Interviewer: The target is a peroxiredoxin from Balneolaceae, possibly a single domain of it.

Target sequence: MALVALLGWSCSSDQPDQNRSGSQPTETAPRLDPYSAPLYPAQNKAEAKDFSVQLVDGETFKLSQQKGKVVLLNIWATWCAPCHEETPEFVDLYSEYRDQGLEILGVSIDEQGRSVVDPFLEKYDVNYPVVIDDGTIMDKYGPTMGIPTTYIIDKDGSLRYFAVGAVTTKELEPRIQELLKE

Starting binder: GEEEKKKVIKEFIKLLEKAAKKNSKYALMYENAKQLKKEGEIDISEIQRLKDLEKELKKVLAQ

This is the structural model for those sequences.
């Protein structure tokens, strides 16, 4: 079998350019969804600063009590058009992964408070914890380069990734799965 | 032009670095801004927003 292809037959797996572009595993892996903001590694894996806040549903949320879970900290506002686009993605993601150890905290920076936040939560059937920040969180995590801003915090409480702009489930899911397995 | 936008962004990052040294609340913003600049992701079309942030940062440096 001349072809034996010459090793040339096995070339489908030996193409240098294909293999290199297809097998570049880095913390800054190529963007998986061109319509999503990319996820960037957070520098130095800094410990996420703790806080304790009252959620819109009246329950208390303390970040350090979420250790053991992967936490998405999402800073948003009702007047932010990209925030409307990404919220259904977070609702779906939470439905899929909450029982596997994913937590999400939506941090509204709306100065008008519940009068604008409650209708937003109803419109999108938001199913994860939400707080209207009184400065407690933004004193530690803001100001941001824009909204929405999403941080991904690992099970040990370290900042691992961030995005500025709307993110999609397709972009988020591989990072969540990676961090859940750690 | 593009060179003027790059200069504005570069000066903003320098201001943010000084602010982060005076008040650690800006440290995360500074690190994120450096990453976004490296990737060309800072949207300069929102010049007024950058100017508003610079005003806040200058207040931090004056204190």
């Amino acid at each position: 079998m001349a072809l034996v292809a010459l090793l040339g037959w096995s070339c489908s797996s030996d193409q240098p350019d294909q293999n290199r572009s297809g097998s570049q595993p880095t913390e800054t892996a190529p963007r998986l969804d061109p319509y999503s903001a990319p996820l960037y590694p957070a520098q130095n894996k800094a410990e996420a600063k703790d806080f304790s806040v009252q959620l819109v549903d009246g329950e208390t949320f303390k970040l350090s009590q979420q250790k053991g879970k992967v936490v998405l900290l999402n800073i948003w506002a009702t007047w932010c058009a990209p925030c409307h686009e990404e919220t259904p993605e977070f609702v779906d993601l939470y439905s899929e992964y909450r029982d596997q150890g994913l937590e999400i905290l939506g941090v509204s920076i709306d100065e008008q408070g519940r009068s604008v936040v409650d209708p937003f939560l109803e419109k999108y059937d938001v199913n994860y914890p939400v707080v209207i920040d009184d400065g407690t969180i933004m004193d530690k995590y803001g100001p941001t380069m824009g909204i929405p801003t999403t941080y991904i915090i690992d099970k040990d409480g370290s900042l691992r990734y961030f995005a500025v702009g709307a993110v999609t489930t397709k972009e988020l899911e591989p990072r969540i799965q990676e961090l859940l397995k750690e | 032009g593009e060179e003027e936008k790059k200069k504005v962004i570069k000066e903003f990052i320098k201001l943010l670095e000084k602010a982060a040294k005076k008040n650690s609340k800006y440290a995360l913003m500074y690190e994120n801004a450096k990453q976004l600049k490296k990737e060309g992701e800072i949207d300069i079309s929102e010049i007024q927003r950058l100017k508003d942030l610079e005003k806040e940062l200058k207040k931090v440096l004056a204190q």

Designer: All structures and effects here come from computation, and none from experiment.

Interviewer: The first step makes M29Y and L36I in the binder's second helix. What happens?

Designer: M29 lies against the target's P143, T144 and M145 loop, and L36 against its Y40, M145 and F162. The pair is expected to hurt badly. The variant has no reliable placement on the target, and either substitution could be responsible.

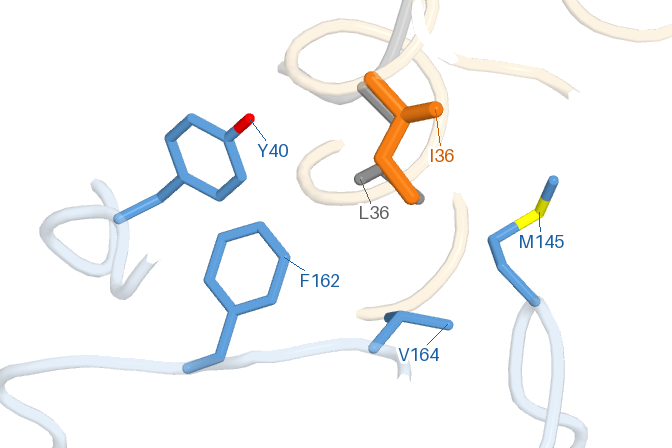
L36I near target Y40, M145 and F162, overlaid on the earlier pose, with the old side chain gray, the new one orange and target residues blue. Each close-up shows one of several predicted models, with close polar atoms joined by dashes; a bond that most other predictions lack is treated as absent in the text.

Interviewer: What about L28N, in the same helix?

Designer: L28 rests against the target's Y141, Y151 and L159. The predicted effect is strongly negative, with no dependable binding position. Asparagine is similar in size but polar, so it probably suits this hydrophobic patch poorly.

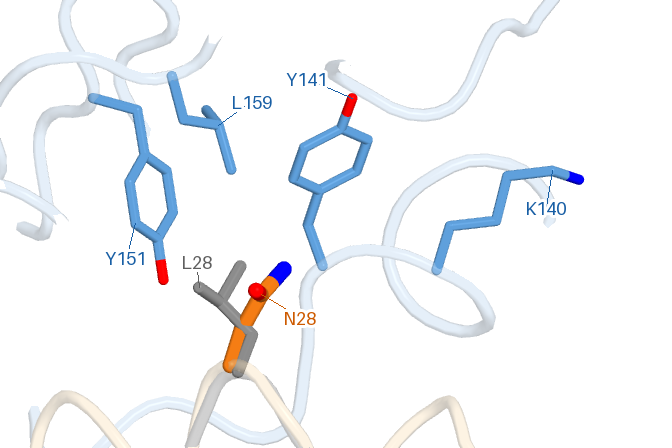
L28N overlaid on the earlier pose, near target Y141, Y151 and L159.

Interviewer: And F12Y together with R49S?

Designer: F12, in the first helix, touches the target's M145, while R49, in the third, hydrogen-bonds to that methionine's backbone. The substitutions are predicted to destabilize the complex severely, leaving its arrangement uncertain. Tyrosine brings a hydroxyl to a nonpolar contact, and serine is probably too short for arginine's bond. Either could matter.

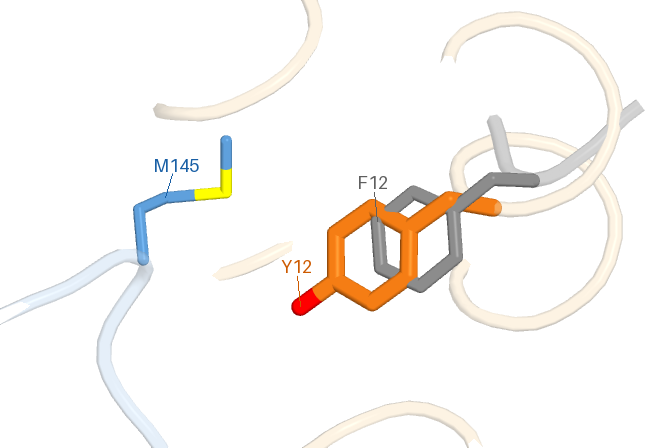
F12Y beside target M145.

Interviewer: How does L36Y fare by itself?

Designer: It replaces the leucine that meets the target's Y40, M145 and F162. This is expected to help, and it becomes the incumbent. The tyrosine keeps Y40 and M145 but loses F162. As the binder shifts, its L53 reaches M145, its L28 leaves the target's L159, and its K25 loses a salt bridge to the target's D139. The benefit may come from the overall repositioning more than from the ring itself.

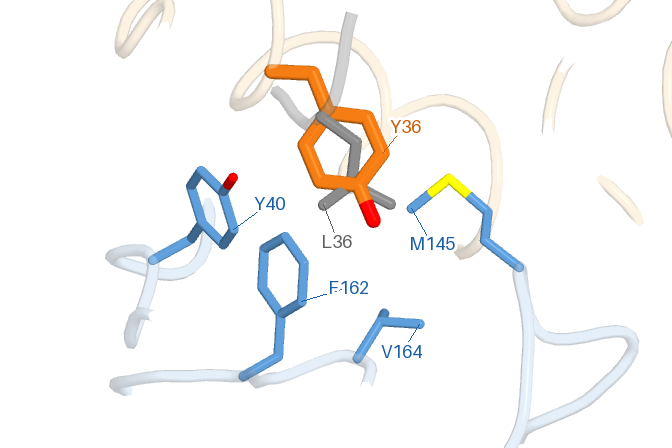
L36Y with target Y40, M145, F162 and V164.

Interviewer: With Y36 in place, what does N32M do?

Designer: N32, in the second helix, hydrogen-bonds to the target's Y151 and touches its F162. The substitution is expected to hurt greatly, and no convincing placement emerges. Methionine can offer hydrophobic contact but cannot replace the amide's hydrogen bonding, which suggests that bond helps position the helix.

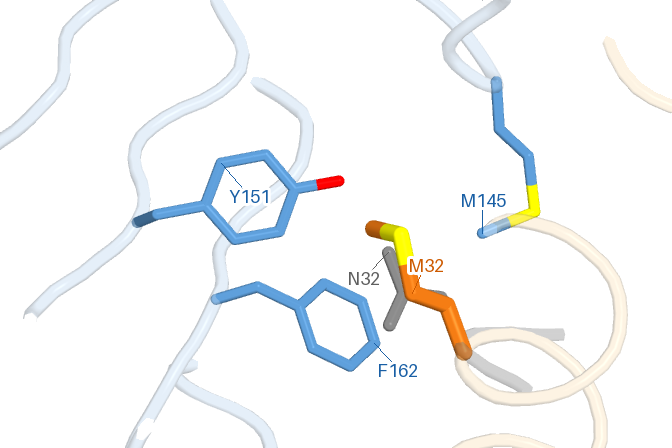
N32M overlaid on the earlier pose, near target M145, Y151 and F162.

Interviewer: Suppose N32A, E39I and E46A come together.

Designer: Besides N32's bond, this affects E39, which hydrogen-bonds to the target's T28 and lies against its Y40, and E46, which grazes its V164. The predicted effect is strongly negative, and the binding position is unresolved. Losing the Y151 bond again is a plausible cause, though the other substitutions may contribute.

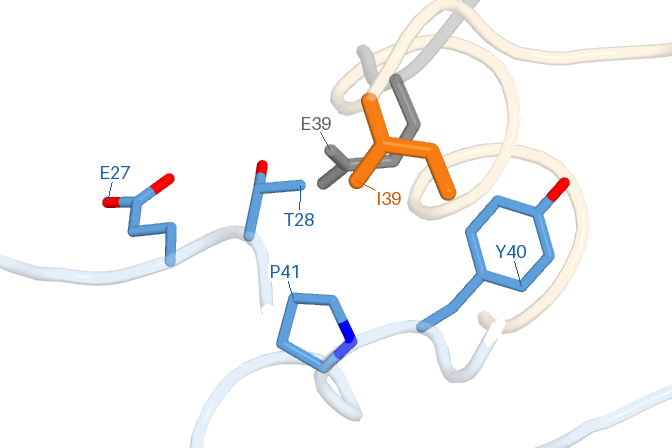
E39I overlaid on the earlier pose, near target T28, Y40 and P41.

Interviewer: Next are Y36I, D43E and E56S.

Designer: Y36 contacts the target's Y40 and M145. Neither D43, in the binder's loop, nor E56, in its third helix, has a steady partner. The set is predicted to stabilize the complex and becomes the incumbent. I36 restores contact with F162, and E43 forms a salt bridge to the target's R31, perhaps through its extra reach. S56 has no lasting contact. In the shifted pose, binder M29 gains target T144, while binder Q35 leaves target Y40. No single substitution can take the credit.

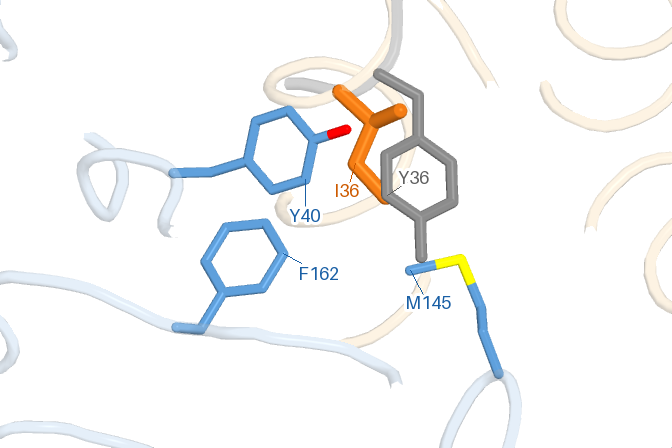
Y36I with target Y40, M145 and F162, the old binder overlaid on the new pose.

Interviewer: What follows from Y26K and E39W on that incumbent?

Designer: Both are in the second helix, where Y26 sits against the target's P143, and E39 against its Y40 and P41. They are expected to hurt severely, with no trustworthy pose. Lysine gives up an aromatic face, a good partner for proline, and tryptophan may be too bulky. The effects cannot be separated.

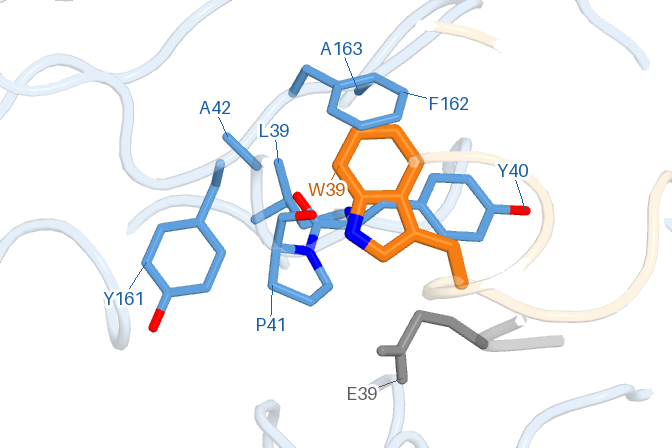
E39W overlaid on the earlier pose, near target Y40, P41 and F162.

Interviewer: How about L28M with D52F?

Designer: L28 now touches the target's Y141 and Y151, and D52, in the third helix, makes no steady contact. The predicted effect is negative and large. Yet M28 keeps those tyrosines, F52 finds no partner, and the shifted binder even brings E43 against the target's Y35. The contacts don't explain the loss.

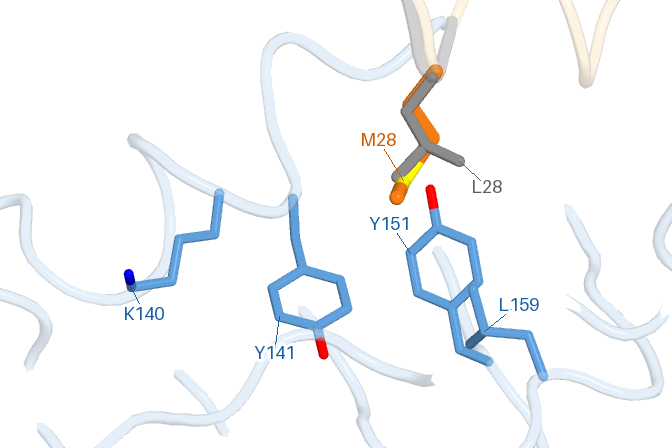
L28M with target K140, Y141, Y151 and L159.

Interviewer: And I42A with S45H?

Designer: Neither I42, in the binder's loop, nor S45, in its third helix, touches the target consistently. The pair is predicted to destabilize the complex. The pose moves, though neither new residue gains a steady contact. An indirect effect on the loop's shape is possible, but the contacts offer no explanation.

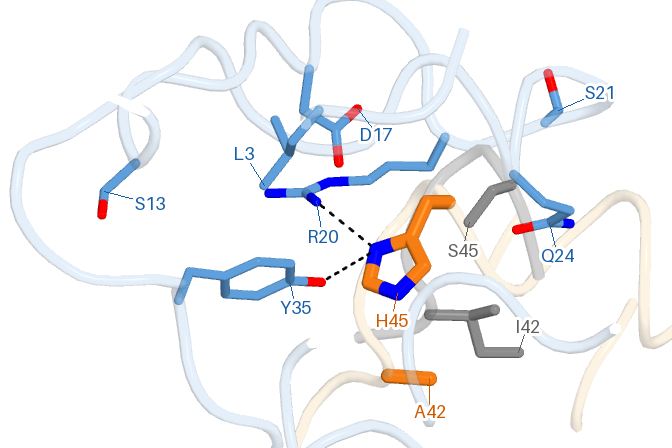
S45H and I42A with target residues including D17, R20, Q24 and Y35.

Interviewer: What does R49H do alone?

Designer: In the incumbent, R49 only brushes the target's L7, C11, M145, G146 and V164. Histidine is expected to hurt, even though it hydrogen-bonds to the M145 backbone in a shifted pose. That bond alone seems insufficient, and arginine's length or charge may matter.

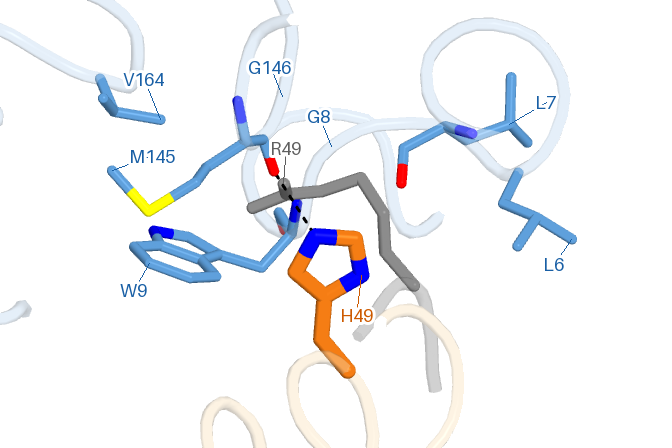
R49H with target L7, M145, G146 and V164.

Interviewer: Now take I36V, E39D and L53E.

Designer: I36 meets the target's Y40, M145 and F162, E39 meets its Y40 and P41, and L53 its M145. The predicted effect is negative. V36 keeps its partners and adds V164, but the shorter D39 only skims Y40, and E53 moves to P143. Binder I9 gains target M145, and binder F12 gains P143 and T144. Meanwhile binder L28 loses Y141 and M29 loses M145. Putting a charge where leucine covered methionine may disturb the fit, though that substitution is not isolated.

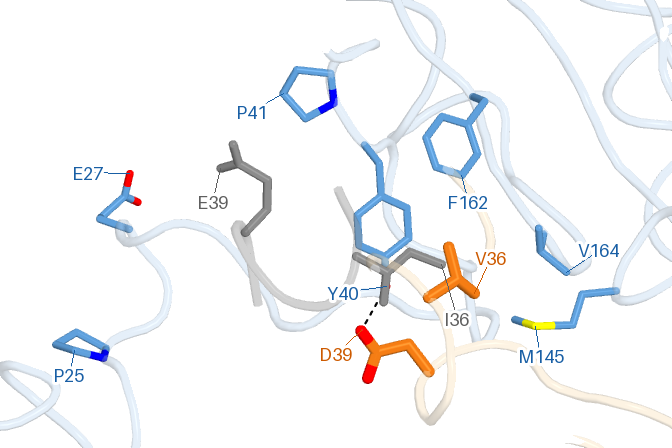
I36V and E39D with target Y40, P41, M145, F162 and V164.

Interviewer: What comes of E2W and E46I?

Designer: E2, at the start of the first helix, has no steady partner, and E46, in the third, just grazes the target's S12. The predicted effect is about neutral, so the incumbent stays. W2 makes no lasting contact, while I46 reaches the target's V164. With the shift, binder E41, R49 and L50 gain target Y40, G146 and M145, respectively. Extra contacts do not necessarily improve the prediction.

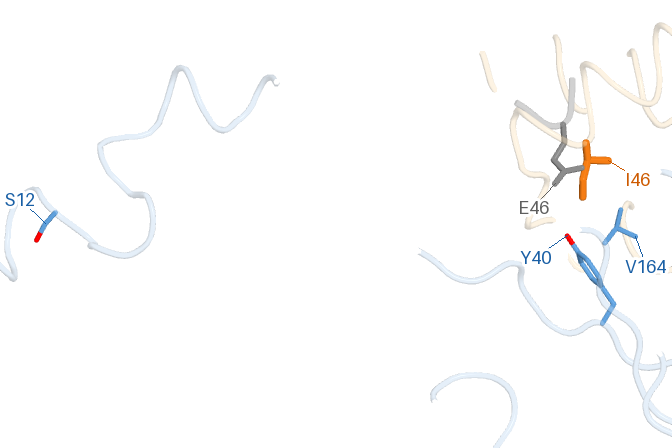
E46I with target S12, Y40 and V164.

Interviewer: What about M29Y, this time alone?

Designer: M29 lies along the target's P143, T144 and M145. The substitution is predicted to destabilize the complex greatly, and the binder's placement becomes unreliable. A flexible methionine probably follows this loop in a way that a broad, rigid ring cannot. This may also account for the first step's result.

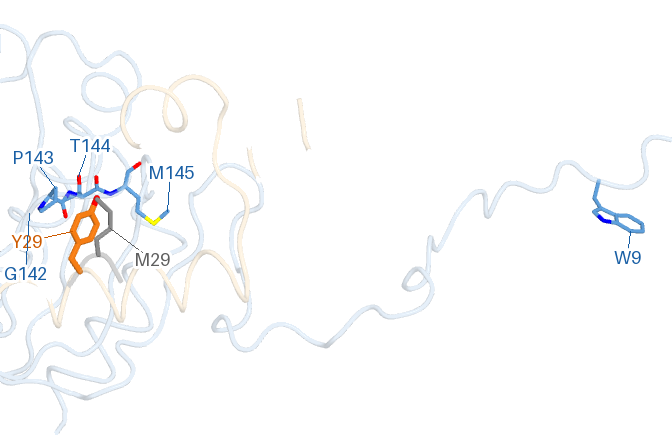
M29Y with target G142, P143, T144 and M145.

Interviewer: And M29V combined with Q35Y?

Designer: Along with M29's loop contacts, this changes Q35, which hydrogen-bonds to the backbone of the target's P41 and touches its F162. The pair is expected to hurt badly, with no well-defined pose. Valine may be too short to span the loop, and tyrosine is unlikely to reproduce glutamine's bond, but neither is tested separately.

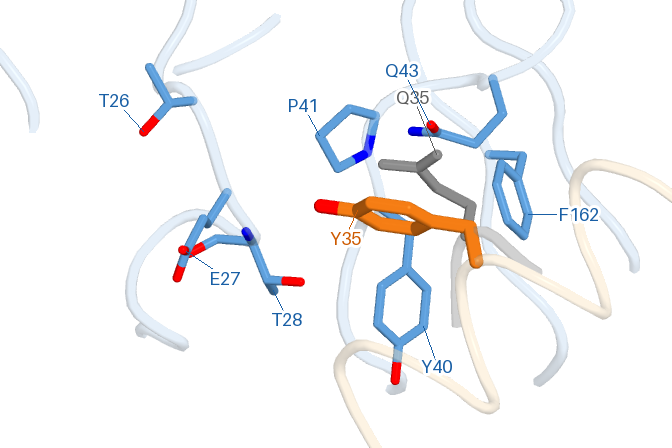
Q35Y with target Y40, P41, Q43 and F162.

Interviewer: How does R49Y fare?

Designer: It replaces the arginine with those light contacts around the target's M145, G146 and V164. The predicted effect is strongly negative, and no reliable complex emerges. Taken with histidine, this suggests that a long, flexible, positive side chain suits the position better than a ring.

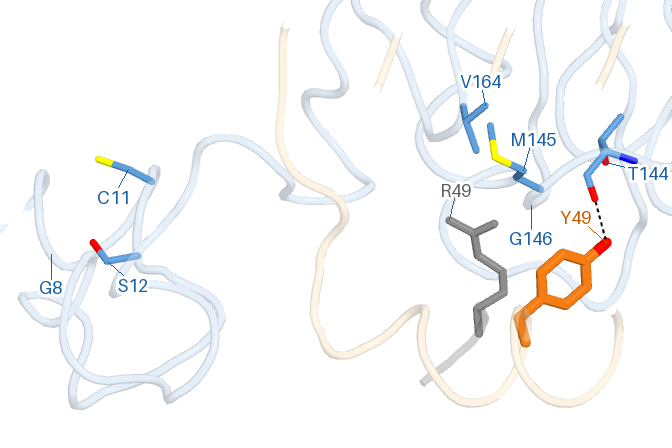
R49Y with target T144, M145, G146 and V164.

Interviewer: What if I36L and S56E restore those starting residues?

Designer: I36 touches the target's Y40, M145 and F162, while S56 has no steady partner. The reversal is expected to hurt greatly. L36 keeps the same partners and E56 gains none, but the pose shifts, and binder Q35 trades its bond to the target's P41 backbone for one to Q43. Isoleucine's shape may seat the helix better, although position 56 could matter too.

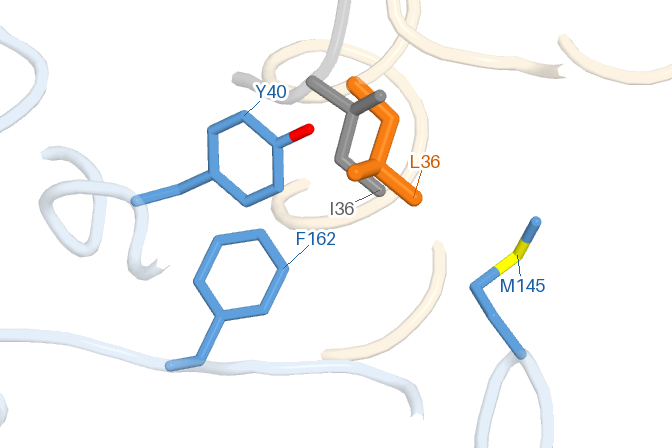
I36L with target Y40, M145 and F162.

Interviewer: And E41P with E46F?

Designer: E41, in the binder's loop, brushes the target's R20 and Y40, and E46 grazes its S12. The pair is predicted to stabilize the complex greatly and becomes the incumbent. The new proline rests against the target's P38, with a backbone hydrogen bond to Y40, and F46 meets M145. Binder E43 now hydrogen-bonds to the target's Y35 and lies against it and P38, while binder I36 loses M145 and E39 loses Y40. Proline may stiffen the loop, and phenylalanine may cover the methionine well, but their contributions cannot be separated.

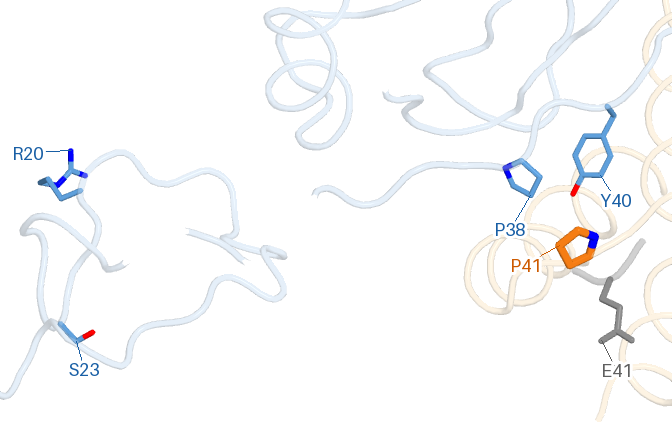
E41P with target R20, S23, P38 and Y40.

Interviewer: Which design is best overall?

Designer: That one, carrying L36I, E41P, D43E, E46F and E56S. Its predicted effect relative to the start is strongly positive, and its modelled interface is confident.

Final binder: GEEEKKKVIKEFIKLLEKAAKKNSKYALMYENAKQIKKEGPIEISFIQRLKDLEKSLKKVLAQ

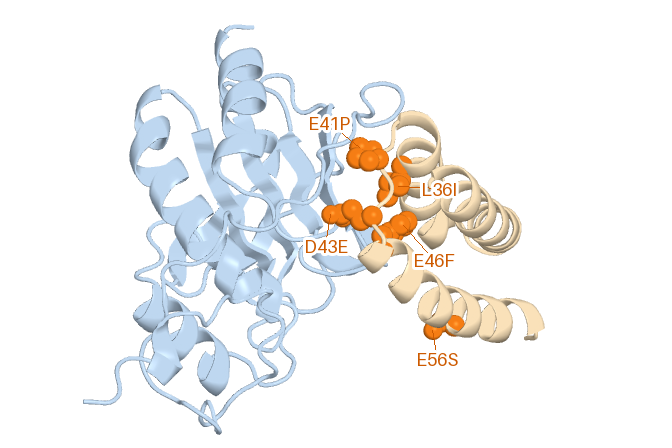
The final complex, with the target pale blue, the binder pale orange and side chains that differ from the start as orange spheres.

Interviewer: So what does this target want from a binder?

Designer: The predictions favor a hydrophobic surround for the target's M145, supplied by binder F12, M29, A33, F46 and L53, with R49 bonding to its backbone. They favor leucine at binder position 28 against the target's Y141 and Y151, and isoleucine at 36 against its Y40 and F162. Binder Y26 and the flexible M29 cover target P143.

The favored designs also keep binder amides at 32 and 35, bonding to the target's Y151 and P41 backbone. In the binder's loop, proline at 41 and glutamate at 43 engage the target's stretch from Y35 to Y40, though both arrive alongside other substitutions.

The clearest things to avoid, each tested alone, are polar asparagine at 28, tyrosine at 29, nonpolar methionine at 32, and histidine or tyrosine at 49. Positions with no steady target contact also deserve care, since changing them can still weaken the predicted complex.